Design review of an antibody Fv against a bacterial DUF5615 family PIN-like protein

The binder covered a surface of this bacterial DUF5615 family PIN-like protein that ran from a basic helical patch, across a strand bearing a tryptophan, over a short helix and loop, to a helix of mixed acidic and hydrophobic side chains. All structures and binding outcomes described here were computed predictions, not measurements.

Target sequence: MKILLDHNLDRRLKNSLSDFECWTTQEMGWSNAQNGELLSLAEVEGFAVLLTADANIKAQQNLSGRLISVLVLRALNNRLVTHIEMLEDVRSELSKIRKGEVVEIFHR

Starting design: VH: EVQLQQSGAELVKPGASVKLSCTASGFIFKYLWLHWVKQRPEQGLEWIGRIDTSDGDTKYDPKFQGKATITADTSSNAAYLQLSSLTSEDTAVYFCARLLGFPSYWGQGTLVTVSS VL: DIVLTQSPASLAVSLGQRATISCRASESLDDDDGDNVHWYQQKPGQPPKLLIYRVSNLESGIPTRFSGSGSRTDFTLTINPVEADDVATYYCQQSNEDFAAFGGGTKLEIK

Backbone model:
């Protein structure tokens, strides 16, 4: 499963997801791409999931018919340590996420 | 099909300039980072620089500053390498390539020969 | 500036034996870009061809006798067993948003 880390995530989060083929938007040269364009780029390159902290993506994007899914990290802050604490829930959702789905994971 | 197609061979005189092209097909060009790589006869690969097609941002190896100018044209899905003040040291094959992201893609190369 | 140093510069190996090519980076590669080390094969008159991406991942269509390993500043391409078709020059490469770097190349010959 190929996973793309959005540019609103700490790049080092990739190191805690080594069990997946994980790429950052920076590694792909997509740091300036916005949500709709980013999803299209990621689909063409065979990414299955976009991992993001953008809480607005569910309201702004229609993923119906897309081959890529979105997993949204919802937390009080977006620090690396906070997102690392969410990774067991991320792995659980990745095992069951479906094409074109937007799933939110909450940290408390 | 994904392809980087380069312009044909050039025979040029010392002191002239040359502009090489690299046309991308099968890519979403607006976020395609294109690199240029020099290879002199029987020598290794030398990175020249790259362009981010989303905003036109360029970076160069210091030894090509002033020698090379990289541009892109989104309306033609092409990137360009201009080499100025040519000398015999500029005789080489020039590749365009996608080196960020996966998979990598290389153009076929353009031979530039600088001859008096 | 990251400098990639390949060794050896040339290598002669008997058919069926193992070839090992080393790539050393001047700075550690274990930050954000640590696993963006790739290996290419180049035959005369051709562009480089991707063999291994991100240290150890075999590109589609590349024989399993090619493998890659390493971490931090030390990376290795292994060809085992060497076949006649493997006569070529091999390059390691690393890049990020600001640059790309290539090793100096290793010419592989059959002994």
């Amino acid at each position: 499963m190929k996973i793309l880390l959005d540019h609103n995530l700490d790049r080092r989060l990739k190191n805690s997801l080594s069990d997946f083929e994980c790429w950052t938007t920076q590694e792909m040269g997509w740091s300036n791409a916005q949500n709709g364009e980013l999803l299209s780029l990621a689909e063409v390159e065979g990414f299955a999931v976009l991992l993001t902290a953008d809480a607005n993506i569910k309201a702004q994007q229609n993923l119906s018919g897309r081959l890529i899914s979105v997993l949204v990290l919802r937390a009080l802050n977006n620090r690396l340590v906070t997102h690392i604490e969410m990774l067991e829930d991320v792995r659980s959702e990745l095992s069951k996420i479906r094409k074109g789905e937007v799933v939110e994971i909450f940290h408390r | 099909e994904v392809q980087l197609q380069q312009s044909g061979a050039e025979l040029v005189k010392p002191g002239a300039s040359v502009k090489l092209s690299c046309t991308a097909s099968g890519f979403i060009f607006k976020y395609l980072w294109l690199h240029w790589v020099k290879q002199r006869p029987e020598q290794g690969l030398e990175w020249i620089g790259r362009i981010d097609t989303s905003d036109g941002d360029t970076k160069y190896d210091p030894k090509f500053q002033g020698k090379a100018t990289i541009t892109a044209d989104t309306s033609s899905n092409a990137a360009y390498l201009q080499l100025s003040s040519l000398t015999s040291e500029d005789t080489a094959v020039y590749f365009c390539a996608r080196l960020l992201g996966f998979p990598s893609y290389w153009g076929q190369g353009t031979l530039v020969t600088v001859s008096s | 500036d990251i400098v990639l140093t390949q060794s050896p510069a040339s290598l002669a190996v008997s058919l069926g034996q193992r070839a090992t090519i080393s790539c050393r980076a001047s700075e550690s590669l274990d930050d954000d870009d640590g696993d963006n080390v790739h290996w290419y094969q180049q035959k005369p008159g051709q562009p480089p061809k991707l063999l291994i991406y991100r240290v150890s991942n075999l590109e589609s269509g590349i024989p399993t006798r090619f493998s890659g390993s390493g971490s931090r500043t030390d990376f290795t391409l292994t060809i085992n067993p060497v076949e006649a078709d493997d006569v070529a020059t091999y390059y390691c490469q690393q890049s990020n948003e600001d640059f790309a770097a290539f090793g100096g190349g290793t010419k592989l010959e059959i002994k």

HC and LC mark the binder's heavy and light chains, each numbered sequentially, and residues without either prefix belong to the target. At the start, CDR-H1 lay against E37 and L41, CDR-H2 met N32, CDR-H3 reached W23, E27 and E45, and the light chain extended from W23 to R11. Each candidate was compared with its parent, the best design up to that point.

The first candidate was HC G101->I, at a CDR-H3 glycine whose backbone hydrogen bonded to that of target E27. The prediction was that binding would go down if this mutation was applied. The binder could no longer be placed reliably, and the starting design was kept. A close approach between backbones probably left little room for a branched side chain.

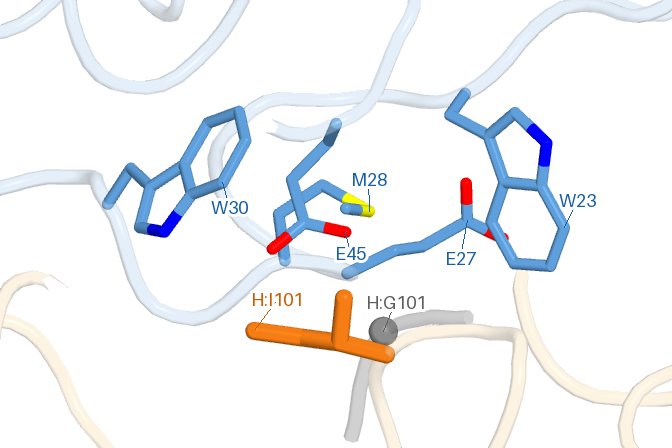
HC G101->I near target W23, E27, M28 and E45, with the old side chain in gray, the new one in orange and target residues in blue. Each close-up shows one of several predicted models, with close polar atoms joined by dashes; the description keeps to bonds found in a majority of the models.

HC F102->H changed the neighboring CDR-H3 residue, which rested on target W23. Predicted affinity increased, and this candidate became the parent. Histidine kept the contact with W23, while HC I28 gained one with V44. A smaller, polar ring may have suited a tryptophan flanked by the charged K2 and E21, although no new hydrogen bond appeared.

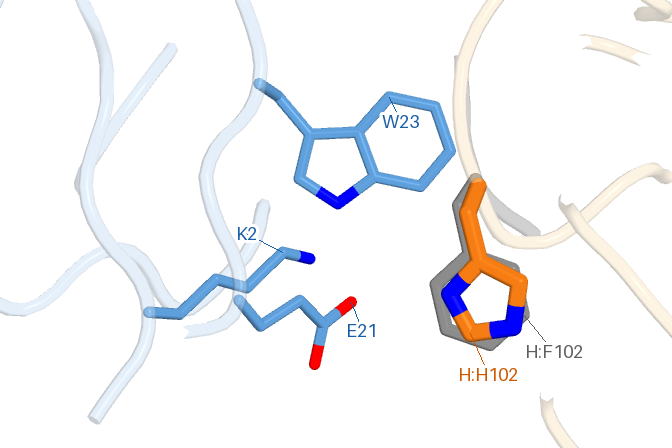
HC F102->H beside target K2, E21 and W23.

HC D52->K + HC H102->I + LC E97->S altered an aspartate that grazed target N32, the histidine on W23, and a glutamate that touched Q26 and hydrogen bonded to S31. The model estimated that binding was greatly diminished, and the parent stayed. No dependable complex emerged, so the effect of the added net positive charge could not be separated from that of the lost ring.

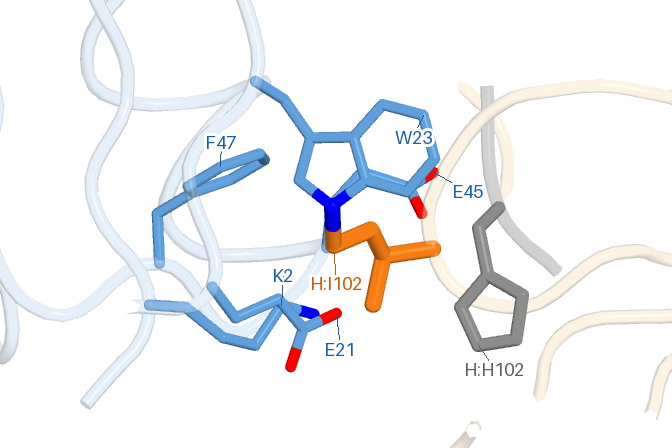
HC H102->I among target K2, E21, W23, E45 and F47.

LC R54->L + LC E97->I replaced the same glutamate and a CDR-L2 arginine. The arginine lay on target W23, hydrogen bonded to the C22 backbone and paired with E27, though it sat near the like charge of K14. Adding these mutations was expected to make binding weaker, and they were dropped. Leucine still touched W23 and isoleucine Q26, but their predecessors' polar bonds were gone. The heavy chain gained contacts with K2 and L41 and lost others at G29 and N32. Hydrophobic contact apparently did not make up for the polar bonds.

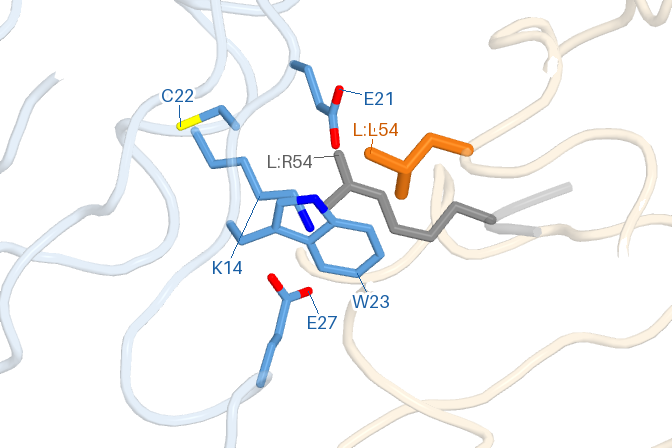
LC R54->L with target K14, C22, W23 and E27.

HC D55->A + HC G101->A + LC D32->E involved, respectively, a hydrogen bond to target N32, the backbone bond to E27 and a salt bridge with R11. The combination weakened modelled binding and was set aside. LC E32 kept the salt bridge and reached the R12 backbone, and HC H102 bonded to E21. However, HC A55 left N32, HC A101 traded the E27 bond for contact with M28, and LC N36 and LC E97 lost hydrogen bonds. Even a methyl at HC 101 may have displaced the binder, though it was not tested alone.

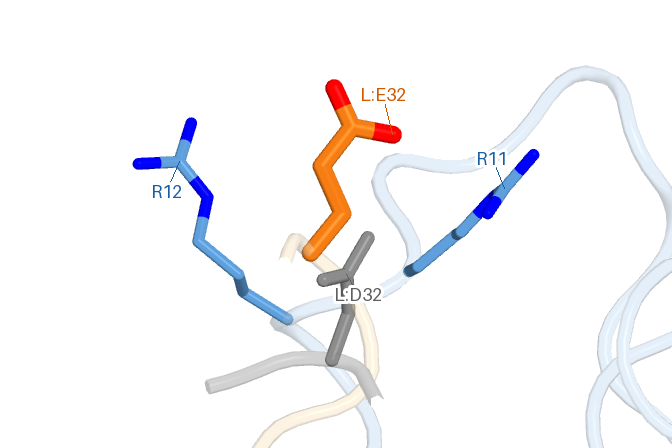
LC D32->E next to target R11 and R12.

LC N36->S shortened a CDR-L1 asparagine that lay against target E27 and hydrogen bonded to it. With this mutation, the binder was predicted to bind about as tightly, and the parent was retained. Serine made no lasting contact. HC L100 picked up G29, while HC D55 lost its bond to N32 and LC D32 its packing against R11. The asparagine's bond seemed dispensable or readily offset.

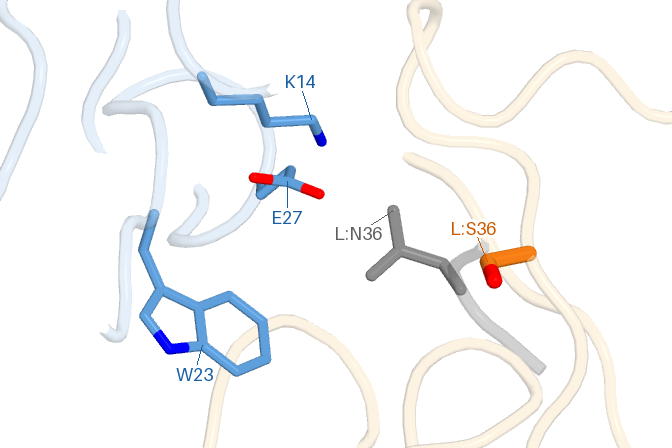
LC N36->S near target K14, W23 and E27.

HC R98->F replaced the CDR-H3 arginine that formed a salt bridge with target E45. If it was applied, binding was computed to go down sharply, so it was not kept. The candidate had no reliable binding position. Phenylalanine could not pair with a carboxylate, which suggested that the charge pair was an anchor.

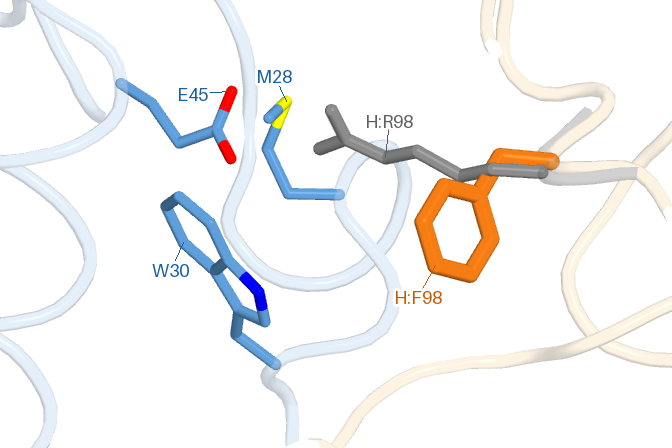
HC R98->F laid onto the parent's pose, with target M28, W30 and E45.

HC Y31->G + HC L100->Y changed a CDR-H1 tyrosine that contacted target N32, A33, E37 and L41 and hydrogen bonded to E37, along with a CDR-H3 leucine that brushed E27, M28 and G29. Predicted affinity fell far below the parent's, and the pair was discarded. No trustworthy structure was obtained. Either the loss of the tyrosine's broad contact or crowding at HC 100 could have been responsible.

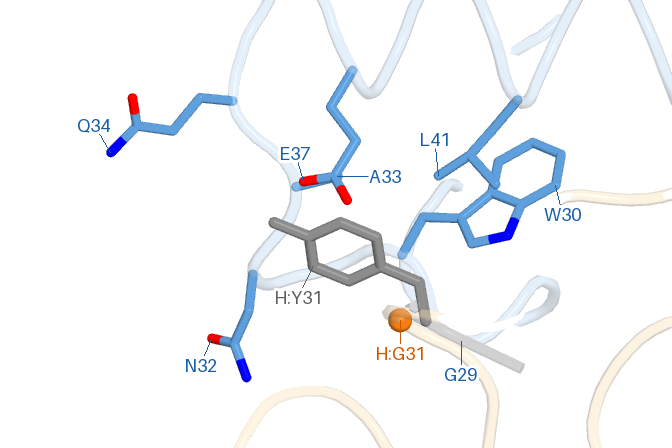
HC Y31->G facing target N32, A33, E37 and L41.

LC R54->S changed only the arginine that engaged target C22, W23 and E27. The model estimated that it diminished binding, and the arginine stayed. Serine hardly reached W23, and the hydrogen bonds from LC N36 to E27 and from LC E97 to S31 disappeared. The arginine's reach and polar bonds seemed to outweigh any repulsion from K14.

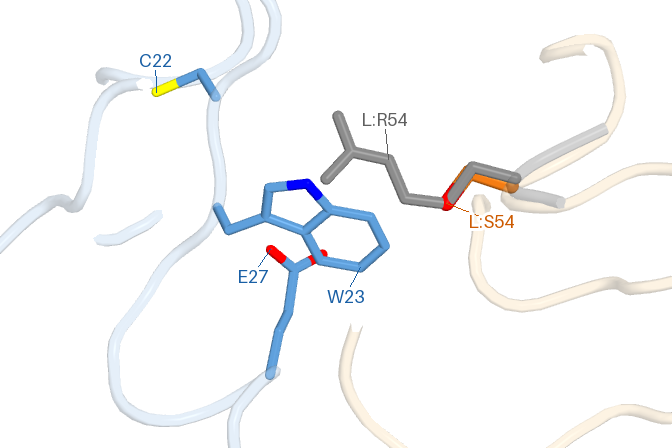
LC R54->S beside target C22, W23 and E27.

HC S104->T + LC D32->F + LC D98->E combined a mutation of the CDR-L1 aspartate paired with target R11 and mutations at CDR-H3 and CDR-L3 positions that had no stable target contact. Adding them was expected to make binding tighter, and all three entered the parent. LC F32 lay against R11 and its backbone hydrogen bonded to K14. The other two stayed off the target, and HC D55 lost its bond to N32. An aromatic ring can stack well on arginine, but the gain could not be assigned to any one mutation.

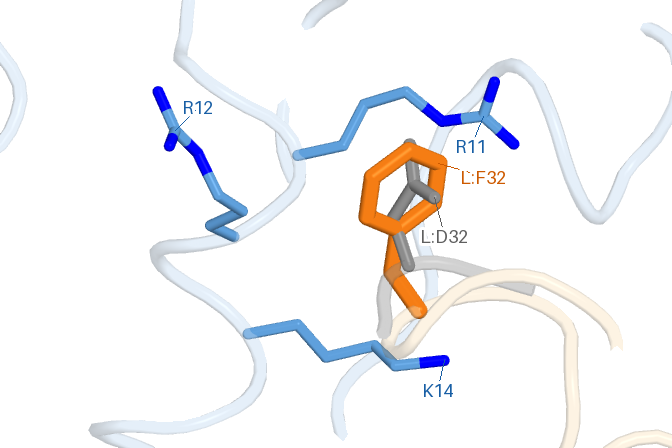
LC D32->F with target R11, R12 and K14.

LC N36->Q + LC Y53->K + LC R54->Y altered the asparagine bonded to target E27, a framework tyrosine on W23, and the arginine on W23 and C22. The set severely weakened predicted binding and was rejected. The binder found no convincing placement, possibly because much of the light chain's support for W23 changed at once.

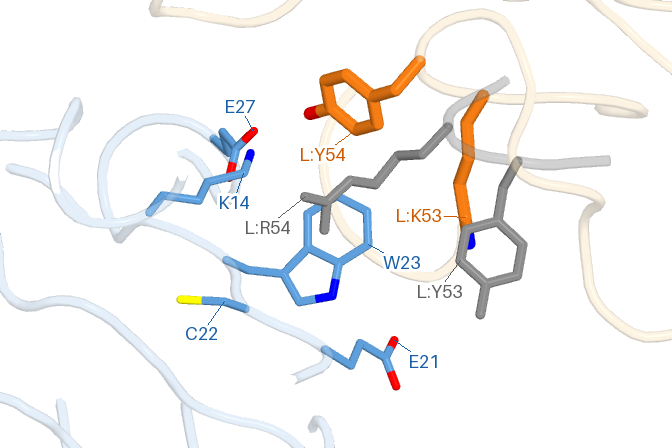
LC R54->Y and LC Y53->K around target K14, C22, W23 and E27.

HC D55->N neutralized a CDR-H2 aspartate that by then only skimmed target N32. With it, the modelled binder appeared to bind about as tightly, and the parent stood. Asparagine was equally peripheral, while LC N36 gained packing on E27 and LC E97 lost a salt bridge to R11. Charge at HC 55 seemed to matter little.

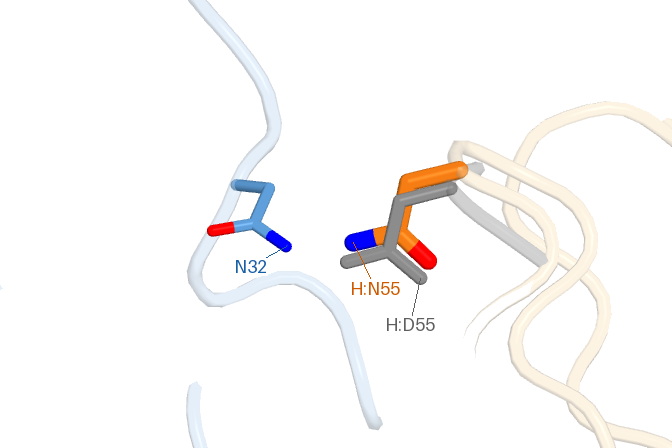
HC D55->N next to target N32.

HC K30->N + HC G101->V + LC Y53->N replaced a lysine paired with target E37, the glycine lying close to W23, E27 and M28, and the tyrosine on W23. Binding was predicted to drop steeply if these were applied, and none was kept. The complex could not be modelled with confidence. The result fitted a shortage of space at HC 101, but losing the salt bridge or the ring may also have contributed.

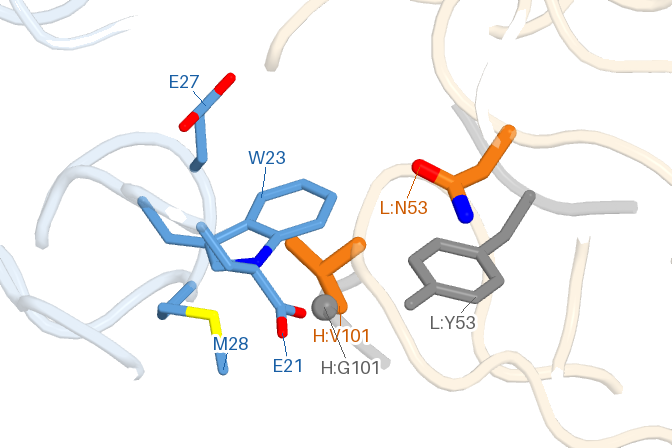
HC G101->V and LC Y53->N near target E21, W23, E27 and M28.

HC W33->H + LC F99->T changed a CDR-H1 tryptophan that lay on target G29 and hydrogen bonded to its backbone, plus a CDR-L3 phenylalanine with no stable target contact. Computed affinity increased, making this candidate the parent. Histidine preserved both interactions with G29, and threonine remained off the target. HC S54 and HC D55 gained hydrogen bonds to N32, while LC E97 lost its salt bridge with R11. The smaller side chains may have let CDR-H2 settle closer, though neither was tried alone.

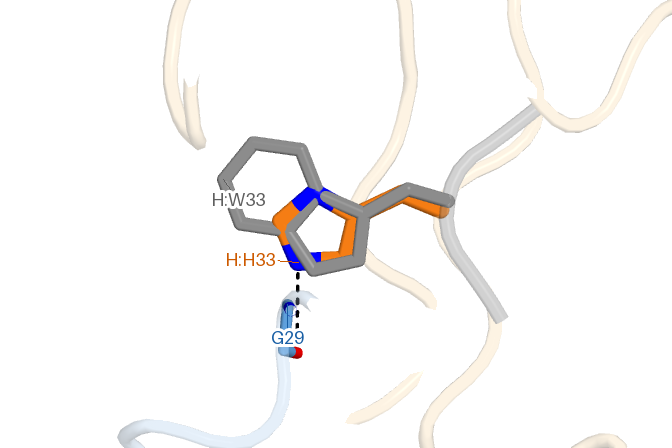
HC W33->H against target G29.

HC H102->I + LC N36->F put hydrophobic residues in place of the histidine on target W23 and the asparagine bonded to E27. The model estimated diminished binding, so the parent was unchanged. Both new residues touched the same partners, but the E27 hydrogen bond went, and LC F32 and LC D35 lost their bonds to K14. Since serine had been tolerated at LC 36, a shift of CDR-L1 or the missing histidine seemed a likelier cause than the lost E27 bond.

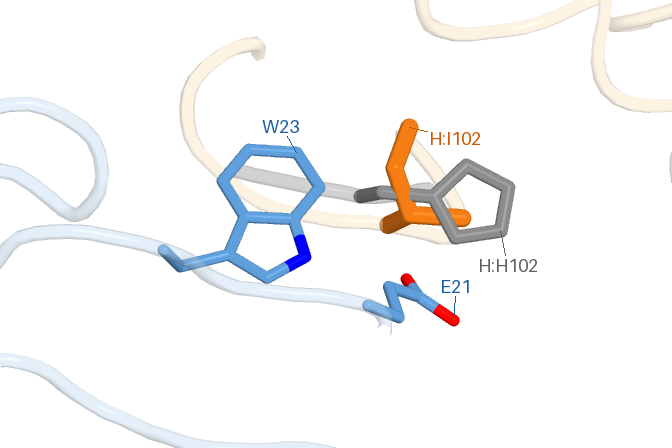
HC H102->I beside target E21 and W23.

HC R98->H returned to the arginine paired with target E45. Adding it was expected to make binding weaker, and it was not carried forward. Histidine held no steady contact with the target, probably because it was too short and too seldom charged to replace the salt bridge.

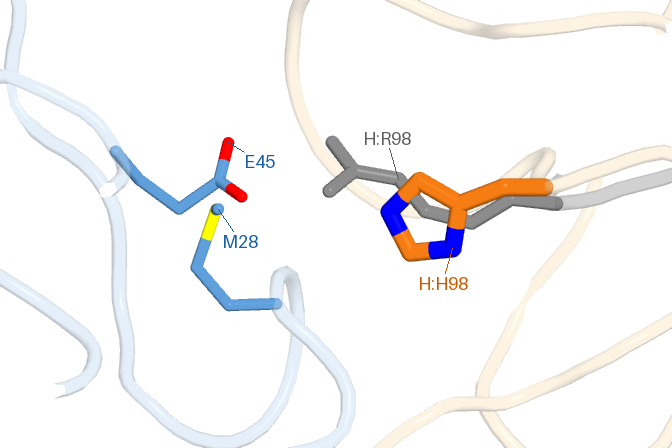
HC R98->H with target M28 and E45.

HC R98->F was then tried on the current parent, where the arginine still paired with target E45. It greatly weakened predicted binding and was dropped. Phenylalanine made no persistent contact, and a new backbone hydrogen bond from HC H102 to K2 did not compensate. Every substitution here pointed to a need for the salt bridge, although the contacts did not explain why phenylalanine fared worse than histidine.

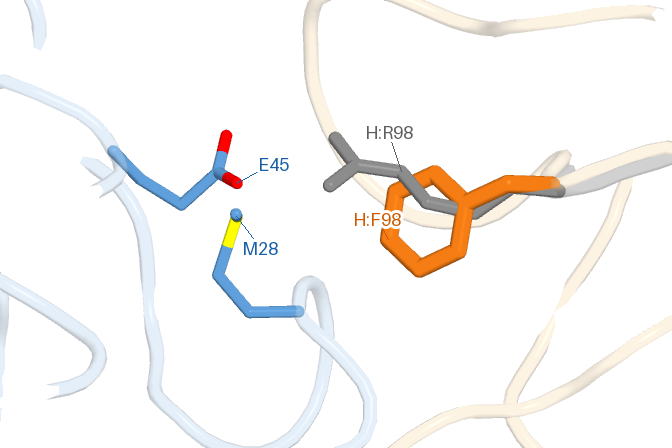
HC R98->F near target M28 and E45.

LC F32->S + LC D33->S replaced the phenylalanine that touched target R11 and bonded through its backbone to K14, and an aspartate paired with R11. With both, the binder was predicted to bind about as tightly, and the parent was kept. LC S32 formed a backbone hydrogen bond to R11, and LC S33 had no stable contact. This edge seemed adaptable, which cast doubt on the phenylalanine ring as the source of the earlier gain.

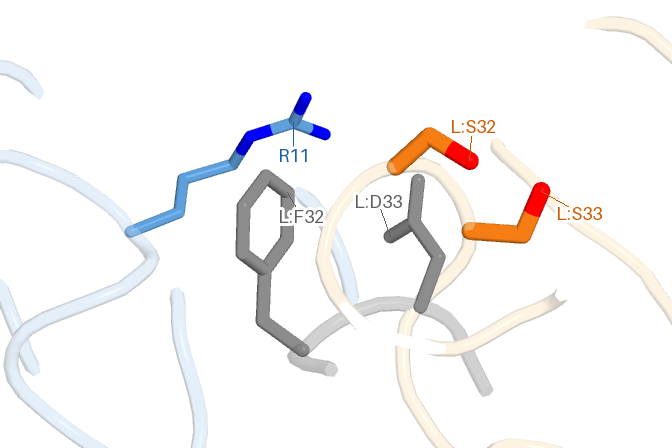
LC F32->S + LC D33->S beside target R11, with the parent laid onto the candidate's pose.

The best design overall carried HC W33->H + HC F102->H + HC S104->T + LC D32->F + LC D98->E + LC F99->T. Its predicted binding was far better than that of the start, and its interface was modelled with confidence.

Final design: VH: EVQLQQSGAELVKPGASVKLSCTASGFIFKYLHLHWVKQRPEQGLEWIGRIDTSDGDTKYDPKFQGKATITADTSSNAAYLQLSSLTSEDTAVYFCARLLGHPTYWGQGTLVTVSS VL: DIVLTQSPASLAVSLGQRATISCRASESLDDFDGDNVHWYQQKPGQPPKLLIYRVSNLESGIPTRFSGSGSRTDFTLTINPVEADDVATYYCQQSNEETAAFGGGTKLEIK

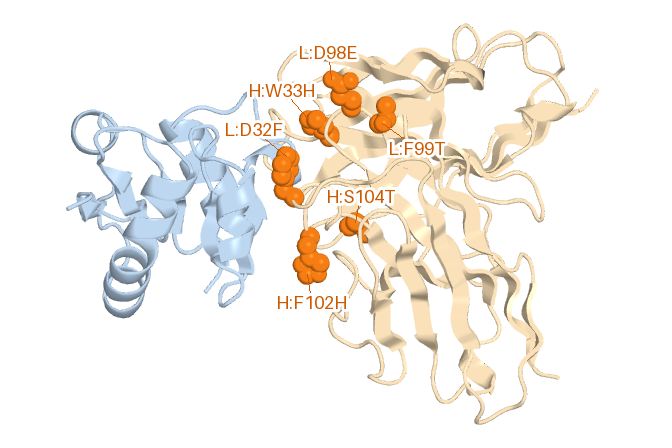
The final complex, with the target in pale blue, the binder in pale orange and side chains that differ from the start as orange spheres.

The predictions most clearly favored arginine at HC 98 to pair with target E45, glycine at HC 101 beside E27 and M28, and arginine at LC 54 to reach W23 and the C22 backbone. They also preferred histidine to phenylalanine at HC 102, against W23. Evidence from combined mutations, and therefore less certain, supported tyrosine at HC 31 on E37 and L41, lysine at HC 30 opposite E37, tyrosine at LC 53 on W23, and a small hydrogen bonding ring at HC 33 beside G29. Polar replacements were tolerated at HC 55, LC 32, LC 33 and LC 36. The predictions argued against removing either arginine, adding bulk at HC 101, or replacing several polar contacts around W23, Q26 and E27 with hydrophobic ones.